# Helical recognition of an actinomycete cupin domain

The target is a cupin domain-containing protein from Actinomycetes. The surface covered by the binder combines β-strands, rich in aromatic and aliphatic side chains, with the target's N-terminal segment and several loops bearing charged groups. The binder, a helical miniprotein of 74 residues, meets it mainly through its first and third helices.

Target sequence: MSFFDLLADEGWEPLEFFQGDPTFYWNDGGFIANAPVDIAATLDGAMWRSTNVEPAFRWQGRRIRPDFTVPKRHVNHPQLMIVVGGQLTVEYGANGEQTRQLGPGEFWTGDEGVPFTITSGPEGVTYLECWDLQPLGLIETTWHDDGHWKRRESGSKKFPQP

Starting binder sequence: MSEEDEKAIKIIERFFKRMREYLKAEGLDELVEIVDEFIEFAAENPDDPKELVKAFAYFIQFFAERRRERRRRR

Structure prediction before any mutation:
């Protein structure tokens, strides 16, 4: 059995965030990353995704540049993050009161609706982000301002359903 | 086994079940056999979730590369 090494340079593209409502979608028709204008600007040039995303499996390889914190968010779906290289620190809970530090081979499970931030280590991080296949439905992200809940006005752009 | 470990295992099991269904529908029988090997490994390894999660990560990398190769050829 031949393996693709997620630590190689090949097979990655920048993760571009479309500017718009504070929702991103996952469904069987594809994956789109959305973020509010200020969040999208913060994330510009900070993240990459693996180039072979299969919508039916709800997973994506991710990379984050060194010493970077992805802004606070929650997802309406359970998820699993598995570190492959580098380090990832997860702060989570309503007030960021829980902390996990993850090296290669370690993982974190995120509960739906529970806010979190992720911070890459000094060498960055390569990890798998996977969403539970149950329940089915749209996977939506709600972004928070750092330290305090701020909600952009609802009015999300959503993928057309297949 | 911790609650987090149990959640991770359930997510991985559902992922393999869905992947198996997809691969079978696509006629990719050799990949179905590999998925079945991982499902059997998961069933035989209930007390070592870290090793299961590592095996899952390796499988995902392998599958992603095969999808990239097929898409480039289309």
């Amino acid at each position: 059995m031949s393996f693709f090494d997620l630590l190689a340079d090949e097979g990655w593209e920048p993760l571009e965030f479309f500017q718009g409502d504070p929702t991103f979608y996952w469904n069987d028709g594809g994956f789109i990353a959305n973020a509010p204008v200020d969040i999208a600007a913060t994330l510009d040039g900070a993240m990459w995704r693996s180039t072979n995303v299969e919508p039916a499996f709800r997973w994506q390889g991710r990379r984050i540049r060194p010493d970077f914190t992805v802004p606070k968010r929650h997802v309406n779906h359970p998820q699993l993050m598995i570190v492959v290289g580098g380090q990832l620190t997860v702060e989570y809970g309503a007030n960021g009161e829980q902390t996990r530090q993850l090296g290669p081979g370690e993982f974190w499970t995120g509960d739906e609706g529970v806010p979190f931030t992720i911070t890459s280590g000094p060498e960055g991080v390569t990890y798998l982000e996977c969403w539970d296949l149950q329940p089915l439905g749209l996977i939506e992200t709600t972004w928070h301002d750092d330290g305090h809940w701020k909600r952009r006005e609802s009015g999300s752009k959503k993928f057309p359903q297949p | 086994m911790s609650e987090e470990d149990e959640k991770a295992i359930k997510i991985i099991e559902r992922f393999f079940k869905r992947m198996r269904e997809y691969l079978k529908a696509e006629g990719l029988d050799e990949l179905v056999e590999i998925v079945d090997e991982f499902i059997e490994f998961a069933a035989e390894n209930p007390d070592d979730p870290k090793e299961l999660v590592k095996a899952f990560a390796y499988f995902i990398q392998f599958f992603a590369e095969r999808r990239r190769e097929r898409r480039r050829r289309r």

All structures and binding outcomes here are computed predictions, not measurements. Each step makes substitutions in the parent, the best binder so far. Residues belong to the binder unless labelled as the target's.

## Ile11 to Ala, Phe15 to Asp

With Ile11 to Ala and Phe15 to Asp, predicted interaction with the target is strongly disfavoured. In the parent's first helix, Ile11 rests against target Leu80 and Asp132, and Phe15 against target Phe57, Trp59 and Leu133. The variant cannot be placed reliably. Removing bulk and putting a carboxylate in this hydrophobic patch are both plausible costs. The starting design remains the parent.

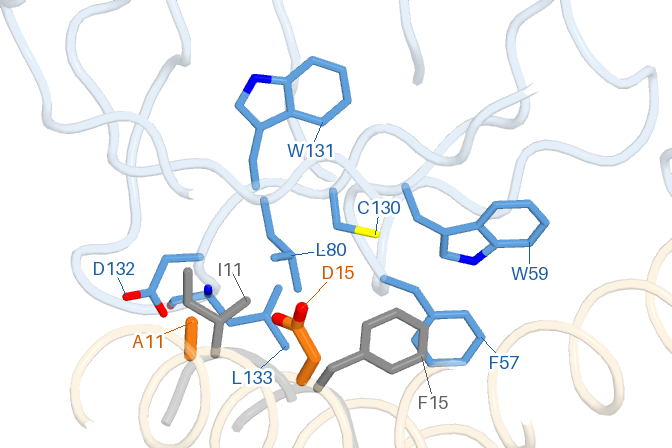
Phe15 to Asp and Ile11 to Ala, laid onto the parent's pose near target Phe57, Trp59, Leu80 and Leu133, with old side chains gray, new ones orange and target residues blue. Only one of the repeated predictions is pictured each time, with dashes for its possible hydrogen bonds; a bond that most other predictions lack is treated as absent in the text.

## Arg14 to Leu, Arg71 to Met

Against the parent, Arg14 to Leu with Arg71 to Met lowers predicted affinity. Arg14 forms a salt bridge with target Asp132 and a hydrogen bond with target Gln134, while Arg71, in the third helix, pairs with target Glu54. Neither hydrocarbon nor thioether can replace those bonds, which may explain why no dependable pose emerges. Both arginines stay.

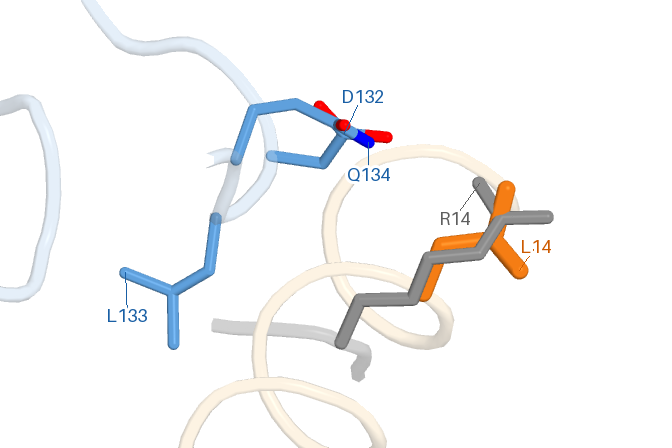
Arg14 to Leu beside target Asp132, Leu133 and Gln134.

## Glu4 to Gln, Ala8 to Glu

The binder carrying Glu4 to Gln and Ala8 to Glu shows a loss of modelled affinity. Early in the first helix, Glu4 pairs with target Arg100 and Ala8 lies against target Phe107. The variant's placement is uncertain, but it neutralizes an ion pair and brings charge to an aromatic contact, either of which could hurt. The parent is kept.

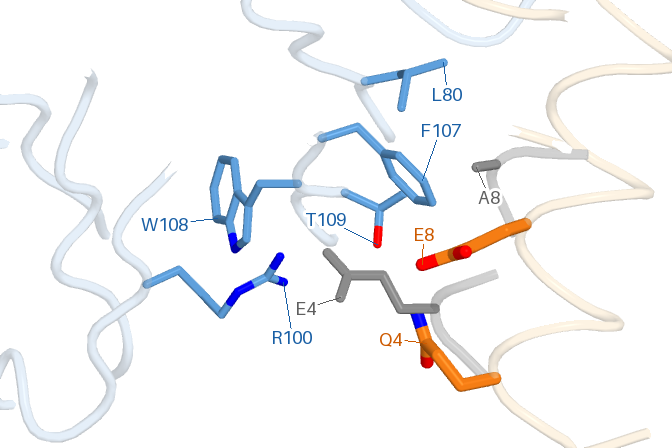
Glu4 to Gln and Ala8 to Glu, laid onto the parent's pose near target Arg100, Phe107 and Thr109.

## Glu4 to Ile, Gln61 to Ala, Phe63 to His

The mutant combining Glu4 to Ile, Gln61 to Ala and Phe63 to His looks far worse in the prediction. It gives up the charge facing target Arg100, the amide that bonds to the backbone of target Leu6, and a nonpolar ring against target Glu54 and Phe57. With no trustworthy pose, the damage cannot be apportioned. None is retained.

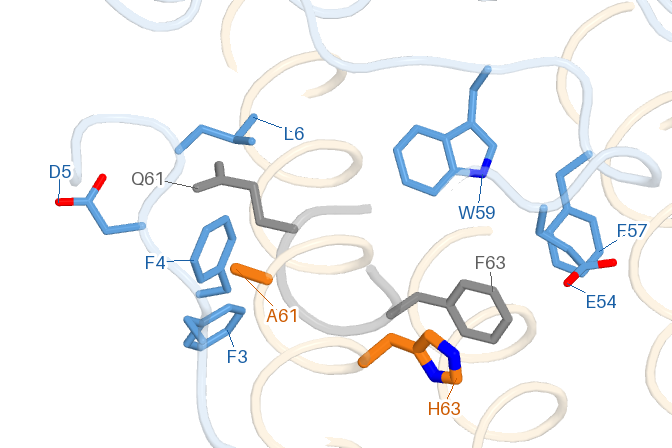
Gln61 to Ala and Phe63 to His, laid onto the parent's pose near target Phe4, Leu6, Glu54 and Phe57.

## Ile11 to Thr, Val53 to Leu

Carrying Ile11 to Thr and Val53 to Leu, the binder is predicted to underperform the parent. Threonine offers target Leu80 less nonpolar surface, and leucine may crowd the spot where Val53, in the third helix, meets target Ile82 and Phe107. Both ideas are inferences, since the variant has no well-defined pose. The parent stands.

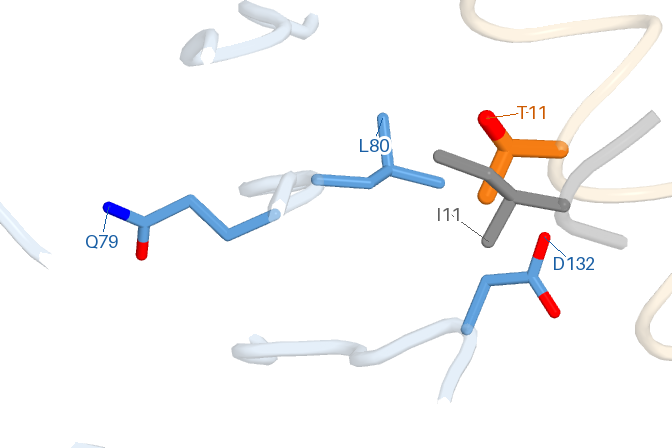
Ile11 to Thr near target Gln79, Leu80 and Asp132.

## Ile60 to Val, Arg68 to Tyr

Given Ile60 to Val and Arg68 to Tyr, the variant is expected to roughly equal the parent in binding. Valine, a carbon shorter, still reaches target Trp59 and Leu128. Tyrosine drops the contact that Arg68 makes with target Asn52, apparently at little cost. Neither is adopted here.

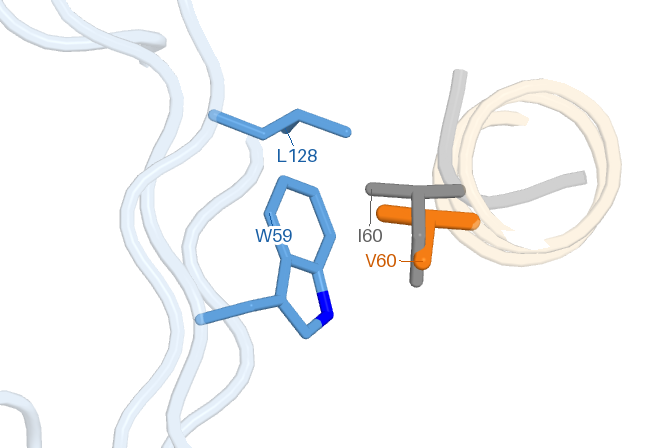
Ile60 to Val against target Trp59 and Leu128.

## Val53 to Pro, Glu65 to Met, Arg68 to Leu

With Val53 to Pro, Glu65 to Met and Arg68 to Leu, modelled binding is disfavoured. The original residues touch target Ile82 and Phe107, target Phe4, and target Asn52, respectively, and the variant finds no reliable pose. Proline lacks a backbone amide hydrogen and may distort the third helix, although its effect is not isolated. The parent is unchanged.

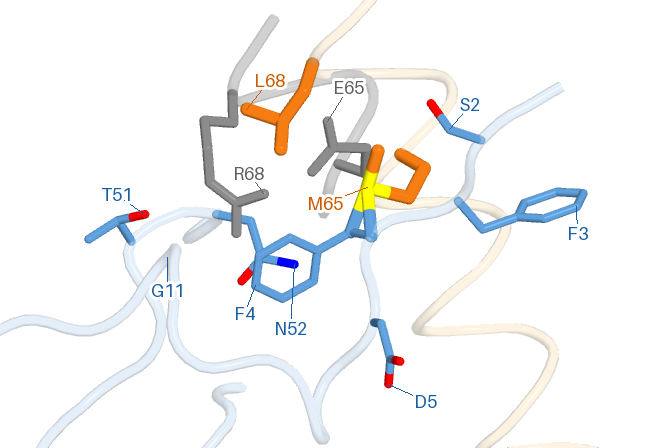
Glu65 to Met and Arg68 to Leu near target Phe3, Phe4 and Asn52.

## Ala8 to Asp, Gln61 to Lys

Relative to the parent, Ala8 to Asp with Gln61 to Lys reduces computed affinity. A carboxylate again replaces the methyl group facing target Phe107. Lysine puts a charge where Gln61 fits against target Phe4 and Leu6 and bonds to the latter's backbone. The pose is unresolved, but both charges may be poorly accommodated by nonpolar neighbours. Both are discarded.

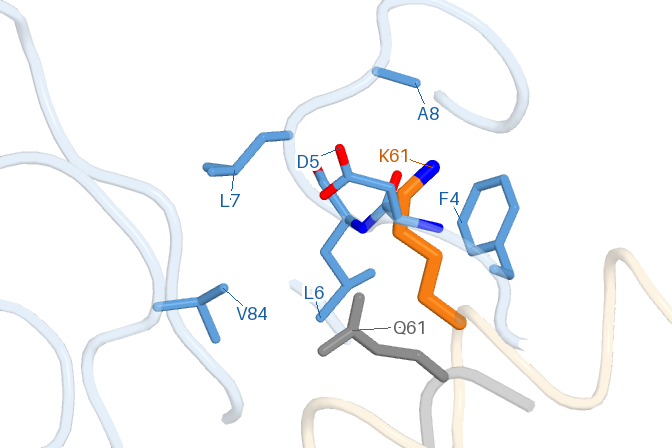
Gln61 to Lys, laid onto the parent's pose near target Phe4, Asp5 and Leu6.

## Phe15 to His, Ile60 to Val

The binder carrying Phe15 to His and Ile60 to Val shows a gain in predicted affinity. His15 gives up target Phe57 but stays against target Trp59 and Leu133, adding hydrogen bonds to the backbone of target Arg58 and Trp131. Val60 keeps isoleucine's partners.

Since Val60 earlier appeared in a neutral pair, histidine is the likelier contributor. Unlike aspartate, it preserves a flat ring while supplying polar atoms. This variant becomes the parent.

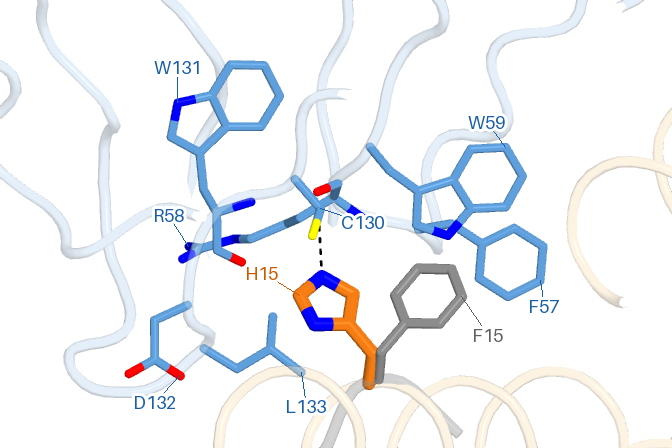
Phe15 to His among target Phe57, Arg58, Trp59, Trp131 and Leu133.

## Glu6 to Lys, Tyr58 to Val, Ala64 to Gln

The mutant with Glu6 to Lys, Tyr58 to Val and Ala64 to Gln looks like an improvement in the model. Position 6 has no lasting target contact either way, and Val58 touches target Phe3 as tyrosine does. Where Ala64 only abuts target Asn52, glutamine reaches target Phe4 and hydrogen-bonds to target Ser50 and the backbone of target Thr51.

These bonds offer a plausible explanation, though Gln64 is not tested alone and the bonds to target Gln134 and Arg58 lapse. All three substitutions pass into the new parent.

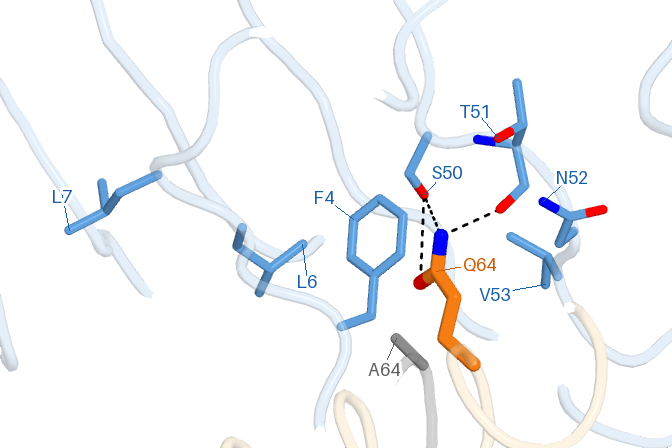
Ala64 to Gln near target Phe4, Ser50, Thr51 and Asn52.

## Ala8 to Leu, Met19 to Phe, Gln64 to Glu

With Ala8 to Leu, Met19 to Phe and Gln64 to Glu, the binder is predicted to underperform the parent badly. No credible pose results. Leucine may be too large beside target Phe107, and phenylalanine too rigid where Met19 meets target Phe57 and Trp59. Glutamate keeps glutamine's shape near target Ser50 and Thr51 but loses its hydrogen-bond donor. The parent is retained.

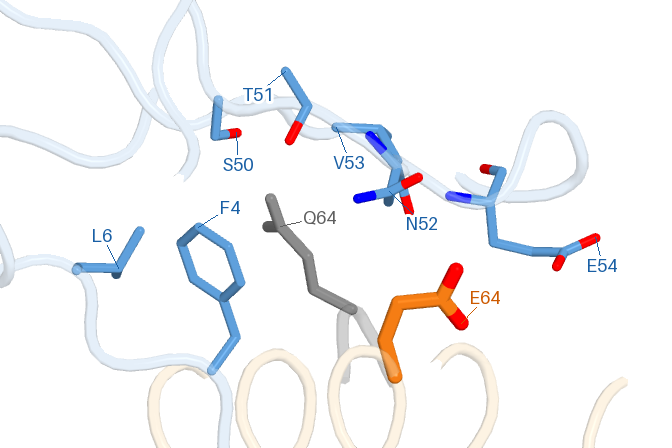
Gln64 to Glu, laid onto the parent's pose near target Phe4, Ser50 and Thr51.

## Phe62 to Val, Glu65 to Gln

Given Phe62 to Val and Glu65 to Gln, binding is expected to fall short of the parent's. Val62 loses the ring's contacts with target Met1 and Phe3. Gln65 only grazes target Asp5, whereas Glu65 lies along target Ser2, Phe3 and Phe4. Leu31, in the second helix, also leaves target Met1, suggesting a looser hold on the target's N-terminus. Neither substitution is kept.

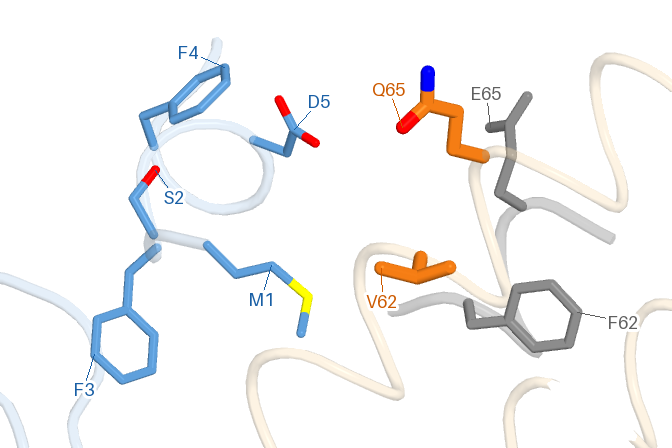
Phe62 to Val and Glu65 to Gln beside target Met1, Ser2, Phe3, Phe4 and Asp5.

## Phe62 to Gly, Arg68 to Ala

With Phe62 to Gly and Arg68 to Ala, predicted interaction is heavily disfavoured. Position 62 loses target Met1 and Phe3, and position 68 loses target Asn52. The latter contact seemed dispensable with Tyr68, so suspicion falls on glycine, which removes the ring and tends to destabilize helices. The parent stays.

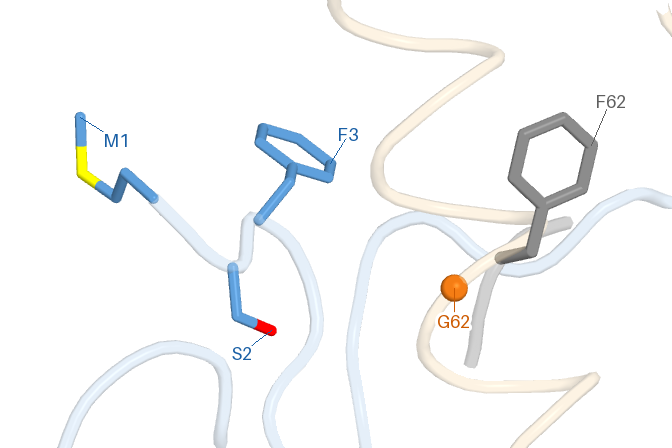
Phe62 to Gly beside target Met1, Ser2 and Phe3.

## Lys7 to Asp, Arg18 to Ile

Against the parent, Lys7 to Asp with Arg18 to Ile sharply lowers modelled affinity. Both positions lie in the first helix. Asp7 still touches target Thr109, but the salt bridge to target Asp111 gives way to two neighbouring negative charges. Ile18 preserves arginine's packing against target Phe57 and Leu133, so the charge reversal seems the likelier cause. Both are dropped.

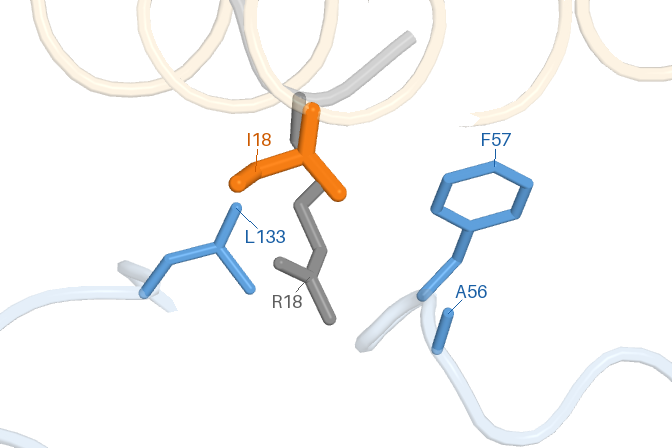
Arg18 to Ile near target Ala56, Phe57 and Leu133.

## Ala57 to Ile, Arg67 to Gln

The binder carrying Ala57 to Ile and Arg67 to Gln gains predicted affinity over the parent. In the third helix, Ala57 scarcely reaches target Leu128, whereas isoleucine settles against target Ile82. Gln67 keeps target Asn52 but gives up target Val53, Pro55 and the salt bridge to target Glu54. Added hydrophobic packing may outweigh an ion pair, though the two effects are not separated. This variant becomes the parent.

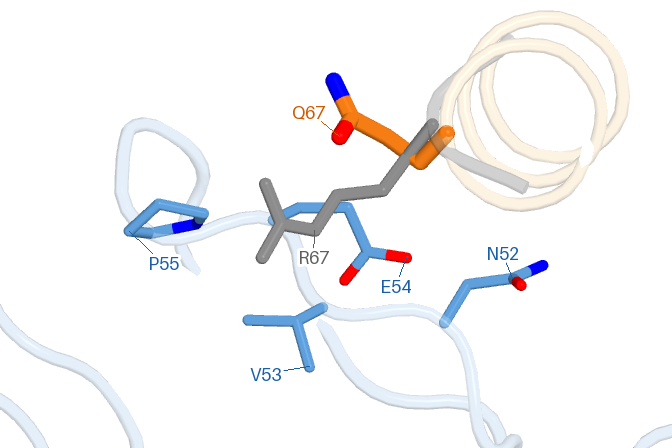
Arg67 to Gln along target Asn52, Val53, Glu54 and Pro55.

## Glu65 to Gln, Arg74 to Gln

The mutant with Glu65 to Gln and Arg74 to Gln looks essentially unchanged in computed binding. Gln65 keeps glutamate's contacts with target Ser2, Phe3 and Phe4, and the terminal position 74 makes no persistent contact in either form. Charge at 65 thus seems unimportant, which points to Val62 in the earlier loss involving Gln65. The parent is kept.

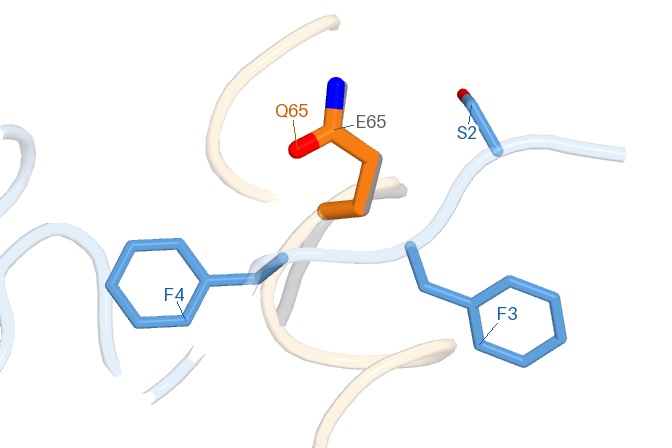
Glu65 to Gln against target Ser2, Phe3 and Phe4.

## Glu4 to Asp, Phe62 to Val

Carrying Glu4 to Asp and Phe62 to Val, the binder is predicted to underperform the parent. Asp4 maintains the salt bridge to target Arg100 and adds a hydrogen bond to target Thr109, while Val62 this time still touches target Met1 and Phe3. These contacts do not explain the loss, although Arg18 releases the backbone of target Ala56, and every variant lacking Phe62 fares worse. Neither is adopted.

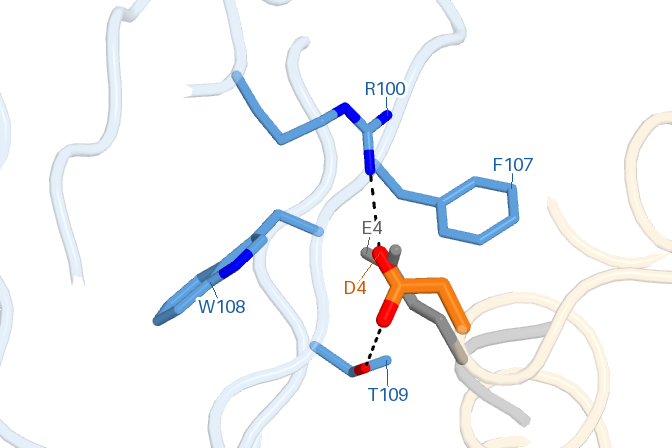
Glu4 to Asp near target Arg100, Phe107 and Thr109.

## The resulting binder

The best design is the parent formed by Ala57 to Ile and Arg67 to Gln, which also inherits Lys6, His15, Val58, Val60 and Gln64. Its interface is modelled with confidence, and its predicted binding is far better than that of the starting design.

Final binder sequence: MSEEDKKAIKIIERHFKRMREYLKAEGLDELVEIVDEFIEFAAENPDDPKELVKAFIVFVQFFQERQRERRRRR

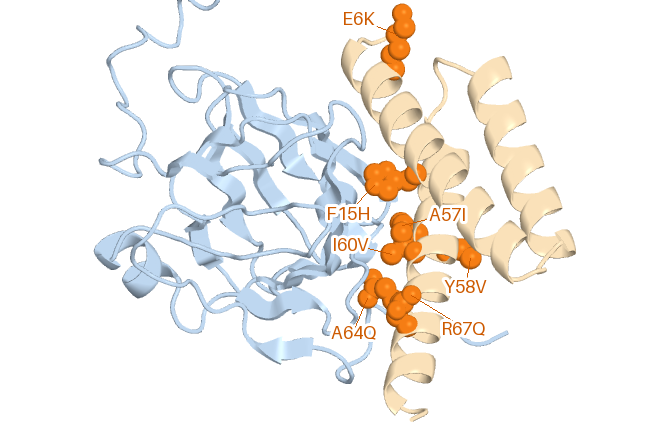
The final complex, with the target pale blue, the binder pale orange and side chains that differ from the start as orange spheres.

## What the target asks of a binder

Because the substitutions come in groups, preferences at single positions remain inferences. Along the first helix, the predictions favour complementary charges: Glu4 facing target Arg100, Lys7 facing target Asp111 and Arg14 facing target Asp132. Between these, they favour a small Ala8 against target Phe107 and a nonpolar Ile11 against target Leu80. Further along, His15 combines ring packing with a bond to the backbone of target Trp131, and Met19 covers target Phe57 and Trp59.

Along the third helix, they favour aliphatic side chains at 53, 57 and 60, with Phe56 and Phe63, over the hydrophobic surface of target Ile82, Phe107, Leu128 and Trp59. Phe62 covers the target's N-terminus, and the neutral amides of Gln61 and Gln64 bond to the backbone of target Leu6 and to target Ser50. Positions 58, 65 and 67 appear more tolerant, and the salt bridge from 67 seems expendable.

The predictions argue against negative charge at 7, 8, 15 or 64, loss of charge at 4 or 14, smaller side chains at 11 or 62, and proline or glycine in the third helix.